# A minibinder against an archaeal four-helix bundle

## The starting design and its placement

The starting design was a helical minibinder of 91 residues, set against a four-helix bundle protein from unclassified Candidatus Naiadarchaeales. The target sequence may represent one domain of that protein.

Target sequence: MQDYKNLEVYNEAKKLALEIYRITLNFPREEIFGIVQQLRRAALSVGANIAEGSGRKSNSDFLRFLHNSMGSLKEIEHFLVISSELNYLKQIEFMSLHNRLEKVSKMLNSFMQKVAAATNH

Starting binder sequence: SAEDDVDLGVLYEQFLDVARGRSRGLGLTDEDADELREIFARAVERRARRSGSAATDEKARKVLALIRGLPPYPTEEELEESDEASLAALR

In silico complex, binder last:
Amino acid sequence: MQDYKNLEVYNEAKKLALEIYRITLNFPREEIFGIVQQLRRAALSVGANIAEGSGRKSNSDFLRFLHNSMGSLKEIEHFLVISSELNYLKQIEFMSLHNRLEKVSKMLNSFMQKVAAATNH
Amino acid sequence: SAEDDVDLGVLYEQFLDVARGRSRGLGLTDEDADELREIFARAVERRARRSGSAATDEKARKVLALIRGLPPYPTEEELEESDEASLAALR
């Protein structure tokens, strides 16, 4: 399981990140170095931590990076909620992004359990 | 129009920020970087079509060439040159 490009969770994290880039192009210019920057950084970090962790020698190291990916998913959720409350996102856009975020979170959790099981033997 | 020109400049600045981040270890894969390049390119094209102006069309073509011509891991000098070229393209 070292080729991260074949991991379903990685590809779903990538799709989430690219969608965040698309939707944040419509945010106010004032947010370029605020919410836009934070959302895009957190979104890219999900996949980046999966990719970097997959290159580590041990599954324990891999799990540390996967925990970082989970943390980034929580940051994305926070900023999506804020963006919705500030009316930067229509409700339909927020629901769509949140559903995709939840999908990635469930997939990452399942994958982390698989990696943890491999660590324990 | 002036608003469309500002929009093109903002889009290019956002694209440069992605390129700058990659050079500093943002962790974006080559495939993701290519897809992001195309997202910004399509946004530039939409802004040009929305304006319907030949002048904005020409500026958009210049910005598109800069987006597509920037190396995947540009040096700070290449980023500076590209930023200066975008300002010249937009006046």
């Amino acid at each position: 399981m070292q080729d991260y490009k074949n991991l379903e969770v990685y590809n779903e994290a990538k799709k989430l990140a690219l969608e965040i880039y698309r939707i944040t192009l419509n945010f106010p210019r004032e947010e370029i170095f605020g919410i836009v920057q934070q959302l895009r950084r957190a979104a890219l970090s999900v996949g980046a931590n999966i990719a970097e962790g997959s290159g580590r020698k041990s599954n324990s190291d891999f799990l540390r990076f996967l925990h970082n990916s989970m943390g980034s998913l929580k940051e994305i959720e926070h900023f999506l909620v804020i963006s919705s409350e500030l009316n930067y996102l229509k409700q339909i856009e927020f629901m769509s992004l949140h559903n995709r975020l939840e999908k990635v979170s469930k997939m990452l959790n399942s994958f982390m359990q698989k990696v943890a099981a491999a660590t324990n033997h | 129009s002036a608003e469309d020109d500002v929009d093109l400049g903002v889009l290019y600045e956002q694209f440069l920020d992605v390129a700058r981040g990659r050079s500093r270890g943002l962790g974006l894969t080559d495939e993701d970087a290519d897809e992001l390049r195309e997202i910004f390119a399509r946004a530039v094209e939409r802004r040009a079509r929305r304006s319907g102006s030949a002048a904005t069309d020409e500026k958009a073509r210049k910005v598109l060439a800069l987006i597509r011509g920037l190396p995947p891991y540009p040096t700070e000098e290449e980023l500076e040159e590209s930023d200066e070229a975008s300002l010249a393209a937009l006046r």

All structures and changes in binding described here came from a model, and nothing was tested in the laboratory.

The binder met the target through its first two helices and the loop between them. In helix 1, Val6, Asp7 and Val10 gathered around target Arg29, with Asp7 forming a salt bridge and Val10 also reaching target Ile32. Binder Gln14 hydrogen-bonded to target Arg40, and Val18 rested on target Tyr21. In the loop, Leu26 and Leu28 lay against target Leu44, and Thr29 against target Tyr4.

In helix 2, Asp32 hydrogen-bonded to target Tyr10 and touched target Lys14. Binder Glu35, Leu36, Ile39 and Phe40 covered a patch formed by target Leu18, Tyr21, Arg22 and Leu25, while binder Arg42 sat near the like charge of target Arg22.

Each trial introduced one or more mutations into the parent sequence, meaning the best binder up to that point, and was judged against it.

## The loop and helix 2

In the first trial, Leu26→Tyr + Leu28→Phe + Glu31→Ser left predicted binding essentially unchanged. Both aromatic rings kept the leucines' contact with target Leu44, and Phe28 also reached target Lys14, while Ser31 gave up a marginal contact with target Lys5. The loop appeared to accommodate larger side chains without profiting from them, and the parent sequence was retained.

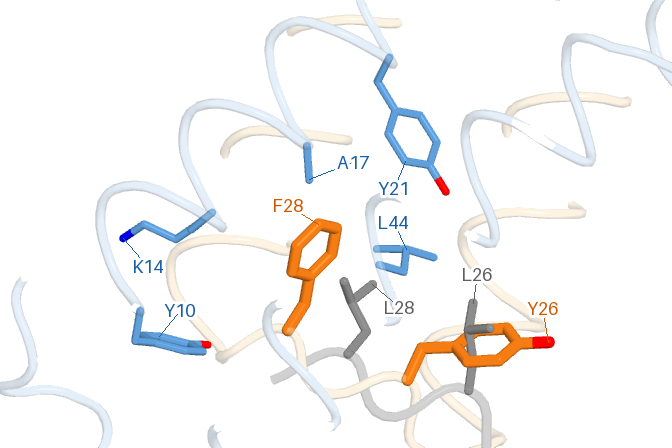
Leu28→Phe and Leu26→Tyr near target Tyr10, Lys14, Tyr21 and Leu44, with old side chains in gray, new ones in orange and target residues in blue. In every panel, a dashed line is a polar contact in that particular model; the discussion ignores those that don't recur across predictions.

Leu28→Ile was predicted to be harmless, though it offered no gain and was not kept. The leucine had lain against target Leu44, but the variant could not be placed reliably, so whether isoleucine preserved that contact remained uncertain.

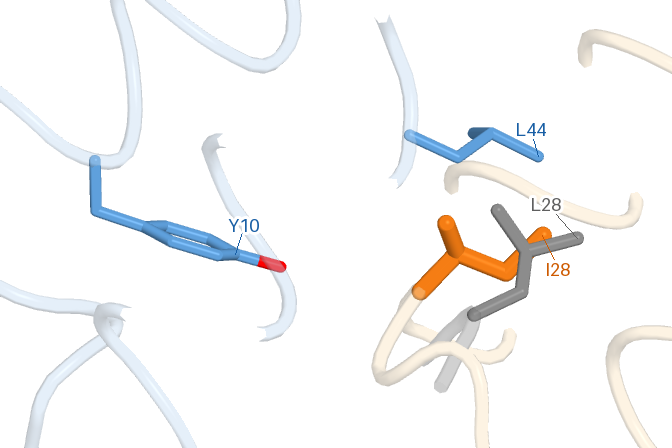
Leu28→Ile beside target Tyr10 and Leu44.

With Asp32→Tyr, the modelled interaction became much stronger. The aspartate's hydrogen bond to target Tyr10 was exchanged for packing against target Lys14, Leu18 and Leu44. A broad ring can cover both leucine side chains and the hydrocarbon stem of a lysine, which probably suited this site better than a short carboxylate. Binder Thr29 also gained contact with target Lys5, and binder Arg42 no longer lay close to target Arg22. This variant became the parent sequence.

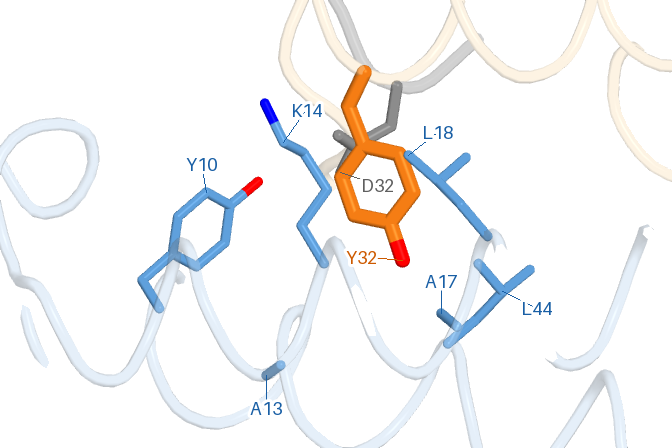
Asp32→Tyr among target Tyr10, Lys14, Ala17, Leu18 and Leu44.

Computed binding fell sharply with Phe40→Leu, and the mutation was discarded. The phenylalanine had rested on target Tyr21 and Leu25, whereas the variant had no dependable pose. Since leucine is also hydrophobic, the size or flat shape of the ring may have been what mattered.

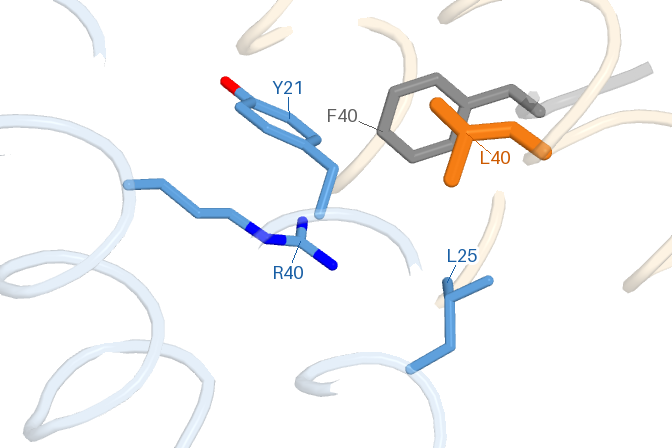
Phe40→Leu with target Tyr21, Leu25 and Arg40.

The calculation favored Gly27→Pro + Leu87→Arg, and both were carried forward. Glycine had made no lasting contact, but proline settled against target Ala48 and Ala51, whose small side chains leave room for a compact ring. Proline may also have stiffened the loop. Position 87, in helix 4, engaged the target neither before nor after. The proline was thus the likelier contributor, although it was not tested alone.

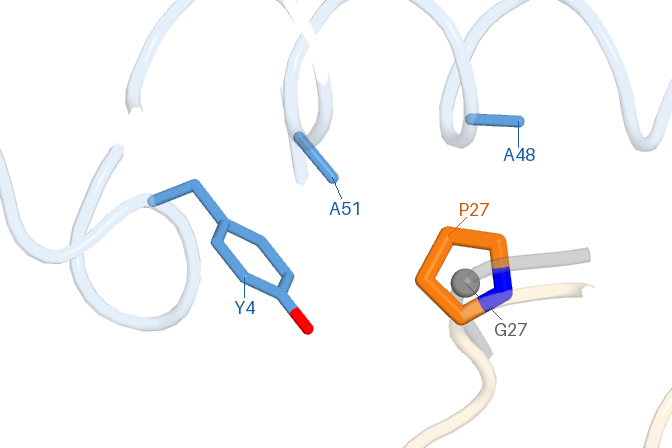
Gly27→Pro near target Tyr4, Ala48 and Ala51.

Predicted binding was far weaker after Val6→Ile + Thr29→Ser + Tyr32→Glu, and the set was rejected. Ile6 still touched target Arg29, but Ser29 lost the threonine's contact with target Lys5. Where Tyr32 had by now spanned target Tyr10, Lys14, Leu18 and Leu44, glutamate hydrogen-bonded to Tyr10 and touched Lys14 but reached neither leucine. The salt bridge that binder Glu35 had formed with target Lys14 also disappeared. Lost nonpolar packing was a plausible cause, but this trial could not separate the three mutations.

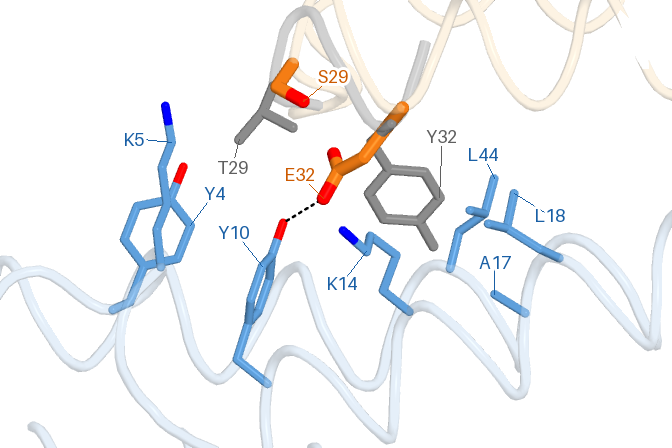
Tyr32→Glu and Thr29→Ser with target Tyr4, Lys5, Tyr10, Lys14, Leu18 and Leu44.

Ile39→Gln was strongly disfavored by the calculation and was dropped. Isoleucine had fitted against target Leu18 and Arg22, and no trustworthy placement emerged for the variant. A flexible side chain ending in a polar amide was presumably a poor substitute for branched hydrocarbon beside the leucine.

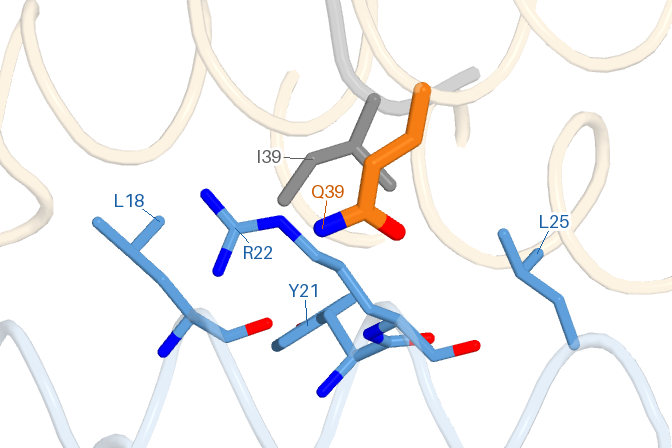
Ile39→Gln, laid onto the pose of the earlier design, with target Leu18, Tyr21, Arg22 and Leu25.

## Helix 1 and the contact face of helix 2

Val10→Leu was predicted to be helpful and entered the parent sequence. Leucine touched the same target residues as valine, Arg29 and Ile32, and binder Ala43 gained contact with target Leu25. Its longer reach may have improved the fit, and leucine is also generally better suited to a helix than valine.

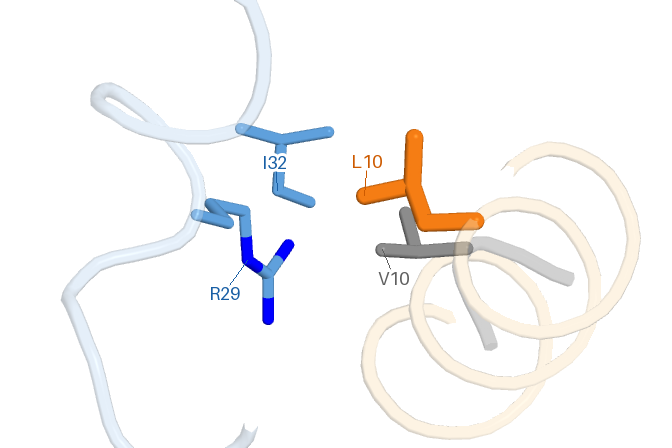
Val10→Leu against target Arg29 and Ile32.

The modelled interaction weakened greatly with Glu31→Ile + Glu35→Met, so neither was adopted. Met35 lay against target Lys14 and Leu18 but could not replace the glutamate's salt bridge to the lysine. Position 31 traded a faint contact with target Lys14 for faint ones with target Tyr4 and Tyr10. The binder also shifted, pulling Pro27 off target Ala48 and Ala51, and Thr29 off target Lys5. The acidic pair may have helped to position helix 2 beside the lysine.

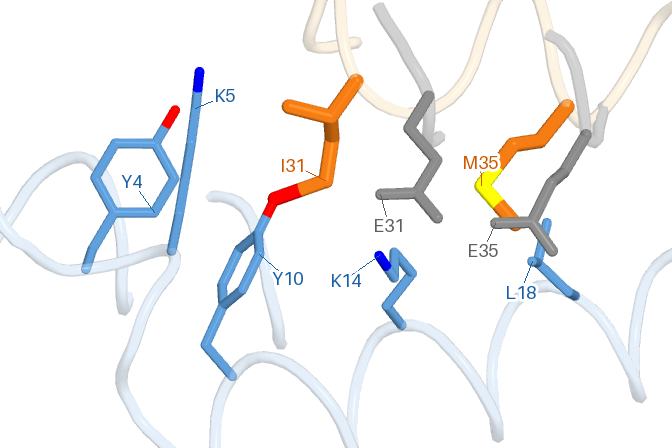
Glu35→Met and Glu31→Ile with target Tyr4, Lys5, Tyr10, Lys14 and Leu18.

On its own, Tyr32→Glu was predicted to be very harmful, and the tyrosine stayed. Glutamate again hydrogen-bonded to target Tyr10 and touched target Lys14 while leaving target Leu18 and Leu44 behind, and binder Ala43 lost target Leu25. This mutation alone could therefore have accounted for the earlier loss with Val6→Ile + Thr29→Ser + Tyr32→Glu. Both acidic residues examined here made the hydrogen bond, yet both fell well short of tyrosine, suggesting that nonpolar coverage was worth more.

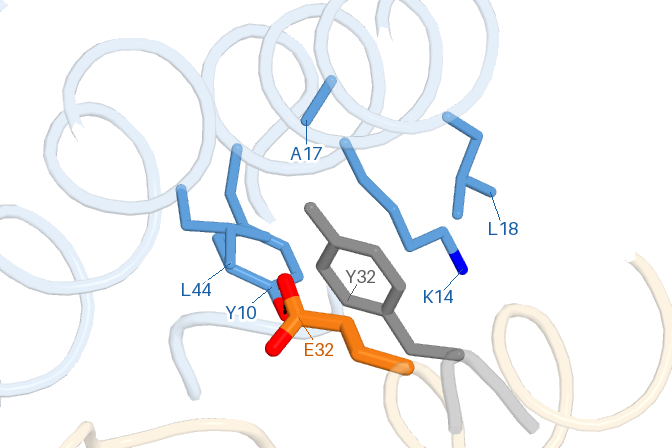
Tyr32→Glu among target Tyr10, Lys14, Ala17, Leu18 and Leu44.

Leu10→Asn + Glu13→Met made no appreciable difference to computed binding, and the parent sequence stood. Asn10 kept target Ile32 but lost target Arg29, and binder Tyr32 lost target Tyr10. Meanwhile Met13 reached target Phe33, where glutamate had made no regular contact. The new hydrophobic pairing might have offset the losses, or position 10 might simply tolerate a polar residue.

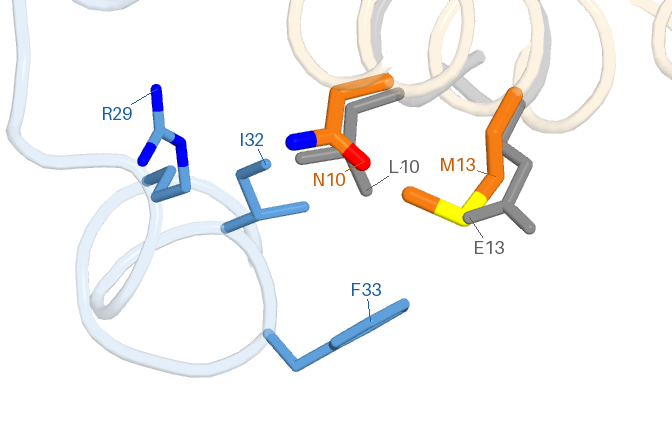
Leu10→Asn and Glu13→Met near target Arg29, Ile32 and Phe33.

Leu26→Val + Leu36→Ala brought computed binding down steeply and was set aside. Leu26 had only grazed target Leu44 and Ala48, and valine still grazed the latter. Leu36, however, had sat against target Leu18 and Tyr21, whereas alanine scarcely reached Leu18. Binder Tyr32 lost target Tyr10, and Thr29 picked up target Tyr4. A gap at position 36 was the more likely explanation, though the two mutations were not separated.

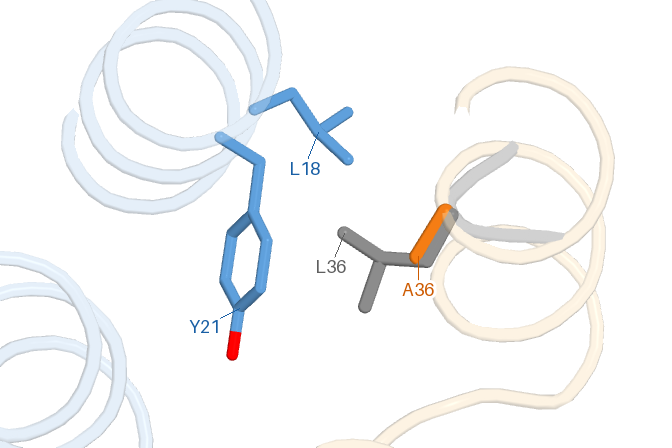
Leu36→Ala facing target Leu18 and Tyr21.

For Ile39→Glu, predicted binding was much weaker, and isoleucine was retained. Glutamate formed a salt bridge with target Arg22 but abandoned target Leu18. Binder Arg42 again came close to the positive charge of target Arg22, and binder Tyr32 lost target Tyr10. As with glutamine, a polar side chain seemed unable to replace the hydrophobic packing, even with a complementary charge available.

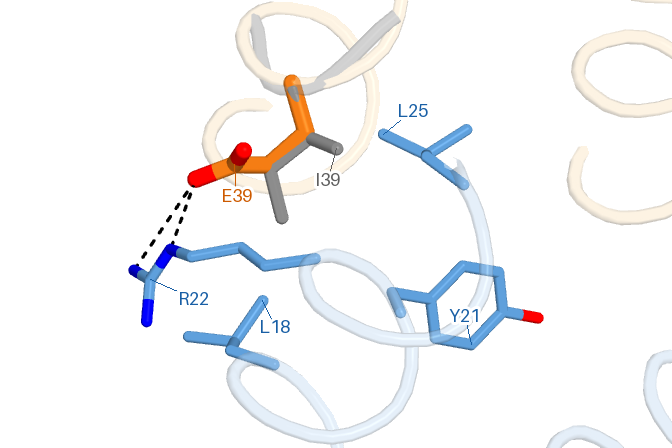
Ile39→Glu with target Leu18, Tyr21, Arg22 and Leu25.

## Positions around and within the binding face

The modelled interaction grew stronger with Arg47→Leu + Ser86→Leu + Ala88→Glu, and all three joined the parent sequence. None of these positions, in helices 2 and 4, held a persistent contact with the target before or after. The contacts did not explain the gain, and no single mutation could be credited.

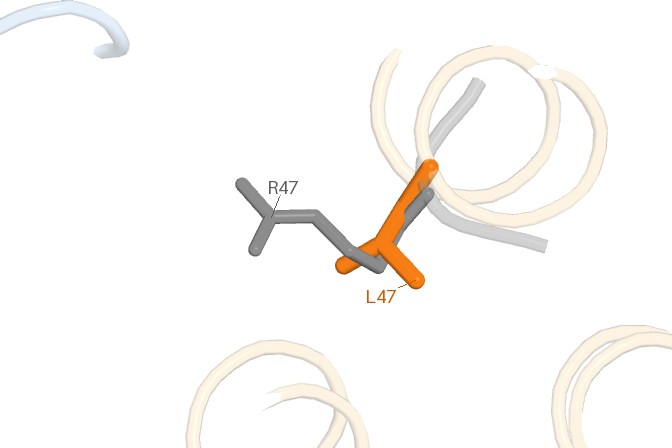
Arg47→Leu, with no target residue near enough to be drawn.

The calculation strongly disfavored Ile39→Tyr, which was not kept. Isoleucine had bridged target Leu18 and Arg22, but the tyrosine variant's position on the target was unresolved. Taken with glutamine and glutamate, this suggested that the site preferred a compact aliphatic side chain to either a polar group or a bulky ring.

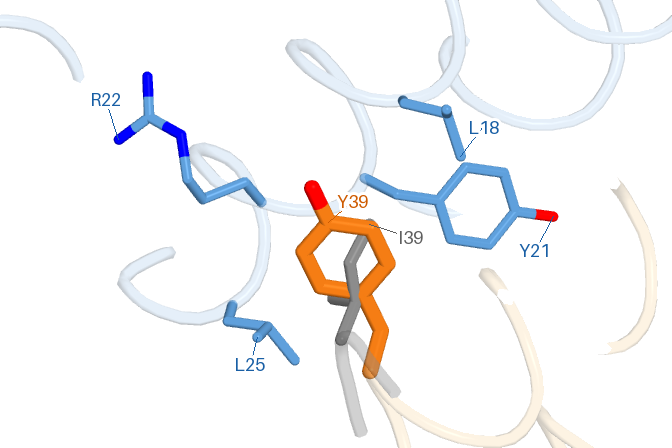
Ile39→Tyr with target Leu18, Tyr21, Arg22 and Leu25.

Val6→Ile + Gln14→Leu was predicted to be highly harmful and was rejected. Ile6 maintained the contact with target Arg29. Gln14 had leaned on target Ile32 and hydrogen-bonded to target Arg40, whereas leucine, which has no polar group to offer, only brushed both. This pointed to position 14, although Val6→Ile was never examined alone and could not be excluded.

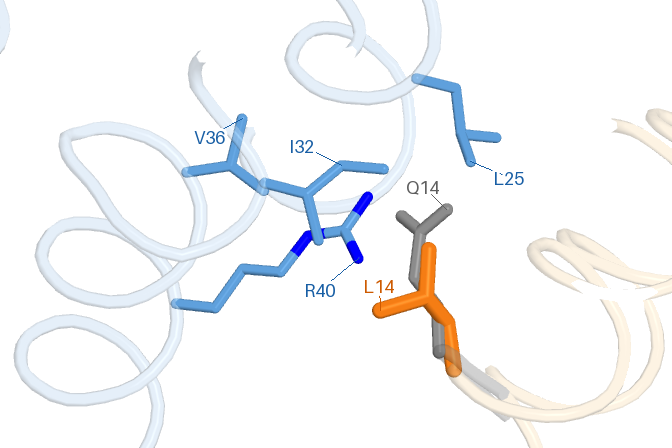
Gln14→Leu near target Leu25, Ile32, Val36 and Arg40.

Computed binding went down with Asp7→Phe, leaving the parent sequence in place. The salt bridge to target Arg29 vanished, the ring found no stable partner, and neighbouring binder Val6 also lost its contact with the arginine. The charge pair had probably helped to hold this end of helix 1 against the target.

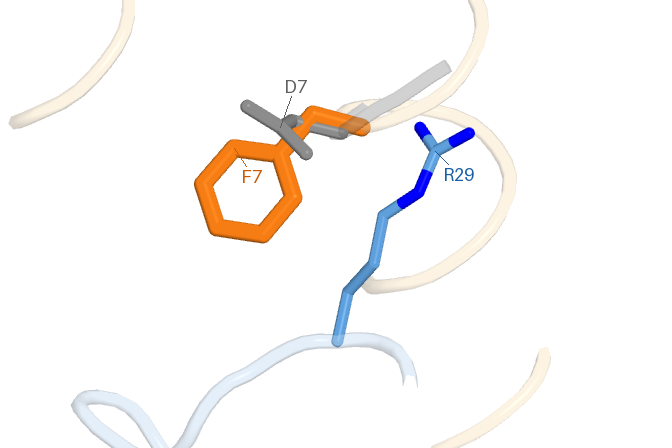
Asp7→Phe beside target Arg29.

The reversion Leu10→Val weakened predicted binding, so leucine remained. Both residues touched target Arg29 and Ile32, and the contacts alone did not distinguish them. The result agreed with the earlier forward mutation. Because asparagine had been tolerated alongside Met13, it could reflect a drawback of the β-branched valine as much as a need for leucine.

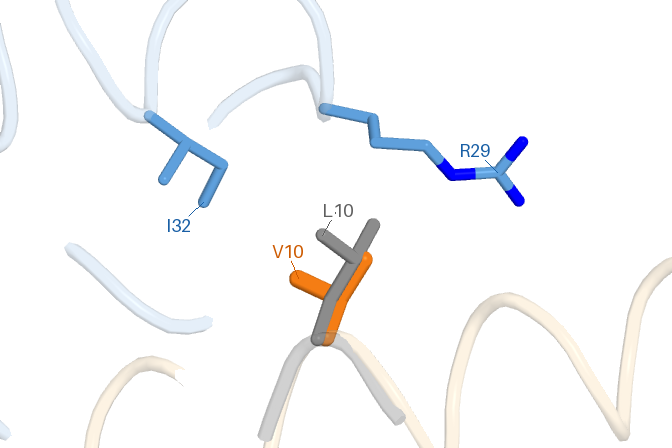
Leu10→Val against target Arg29 and Ile32.

## The resulting interface and its requirements

The best design overall carried Val10→Leu + Gly27→Pro + Asp32→Tyr + Arg47→Leu + Ser86→Leu + Leu87→Arg + Ala88→Glu. Its predicted binding was far stronger than that of the starting design, and its interface was modelled with confidence.

Final binder sequence: SAEDDVDLGLLYEQFLDVARGRSRGLPLTDEYADELREIFARAVERLARRSGSAATDEKARKVLALIRGLPPYPTEEELEESDEALREALR

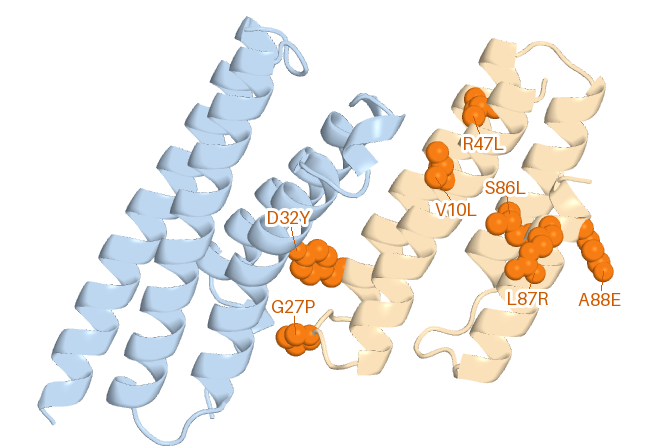
The whole final complex, with the target in pale blue, the binder in pale orange and side chains that differ from the start as orange spheres.

The predictions favored a closely fitted hydrophobic face on binder helix 2. This meant tyrosine at position 32 across target Tyr10, Lys14, Leu18 and Leu44, a compact isoleucine at 39 against target Leu18 and Arg22, and phenylalanine at 40 on target Tyr21 and Leu25. Leucine at 36, against target Leu18 and Tyr21, and proline at 27, over target Ala48 and Ala51, were supported only by combined mutations. In helix 1, leucine was preferred to valine at position 10.

Around this face, the predictions favored polar partners for the target's basic residues: binder Asp7 for target Arg29 and, on less direct evidence, binder Gln14 for target Arg40 and binder Glu31 and Glu35 for target Lys14. The changes to avoid were hydrophobic replacements of those partners, smaller side chains at 40 and probably 36, a polar or bulky residue at 39, and an acidic one at 32. At positions 32 and 39, a new hydrogen bond or salt bridge did not repay the loss of packing on target Leu18 and its neighbours.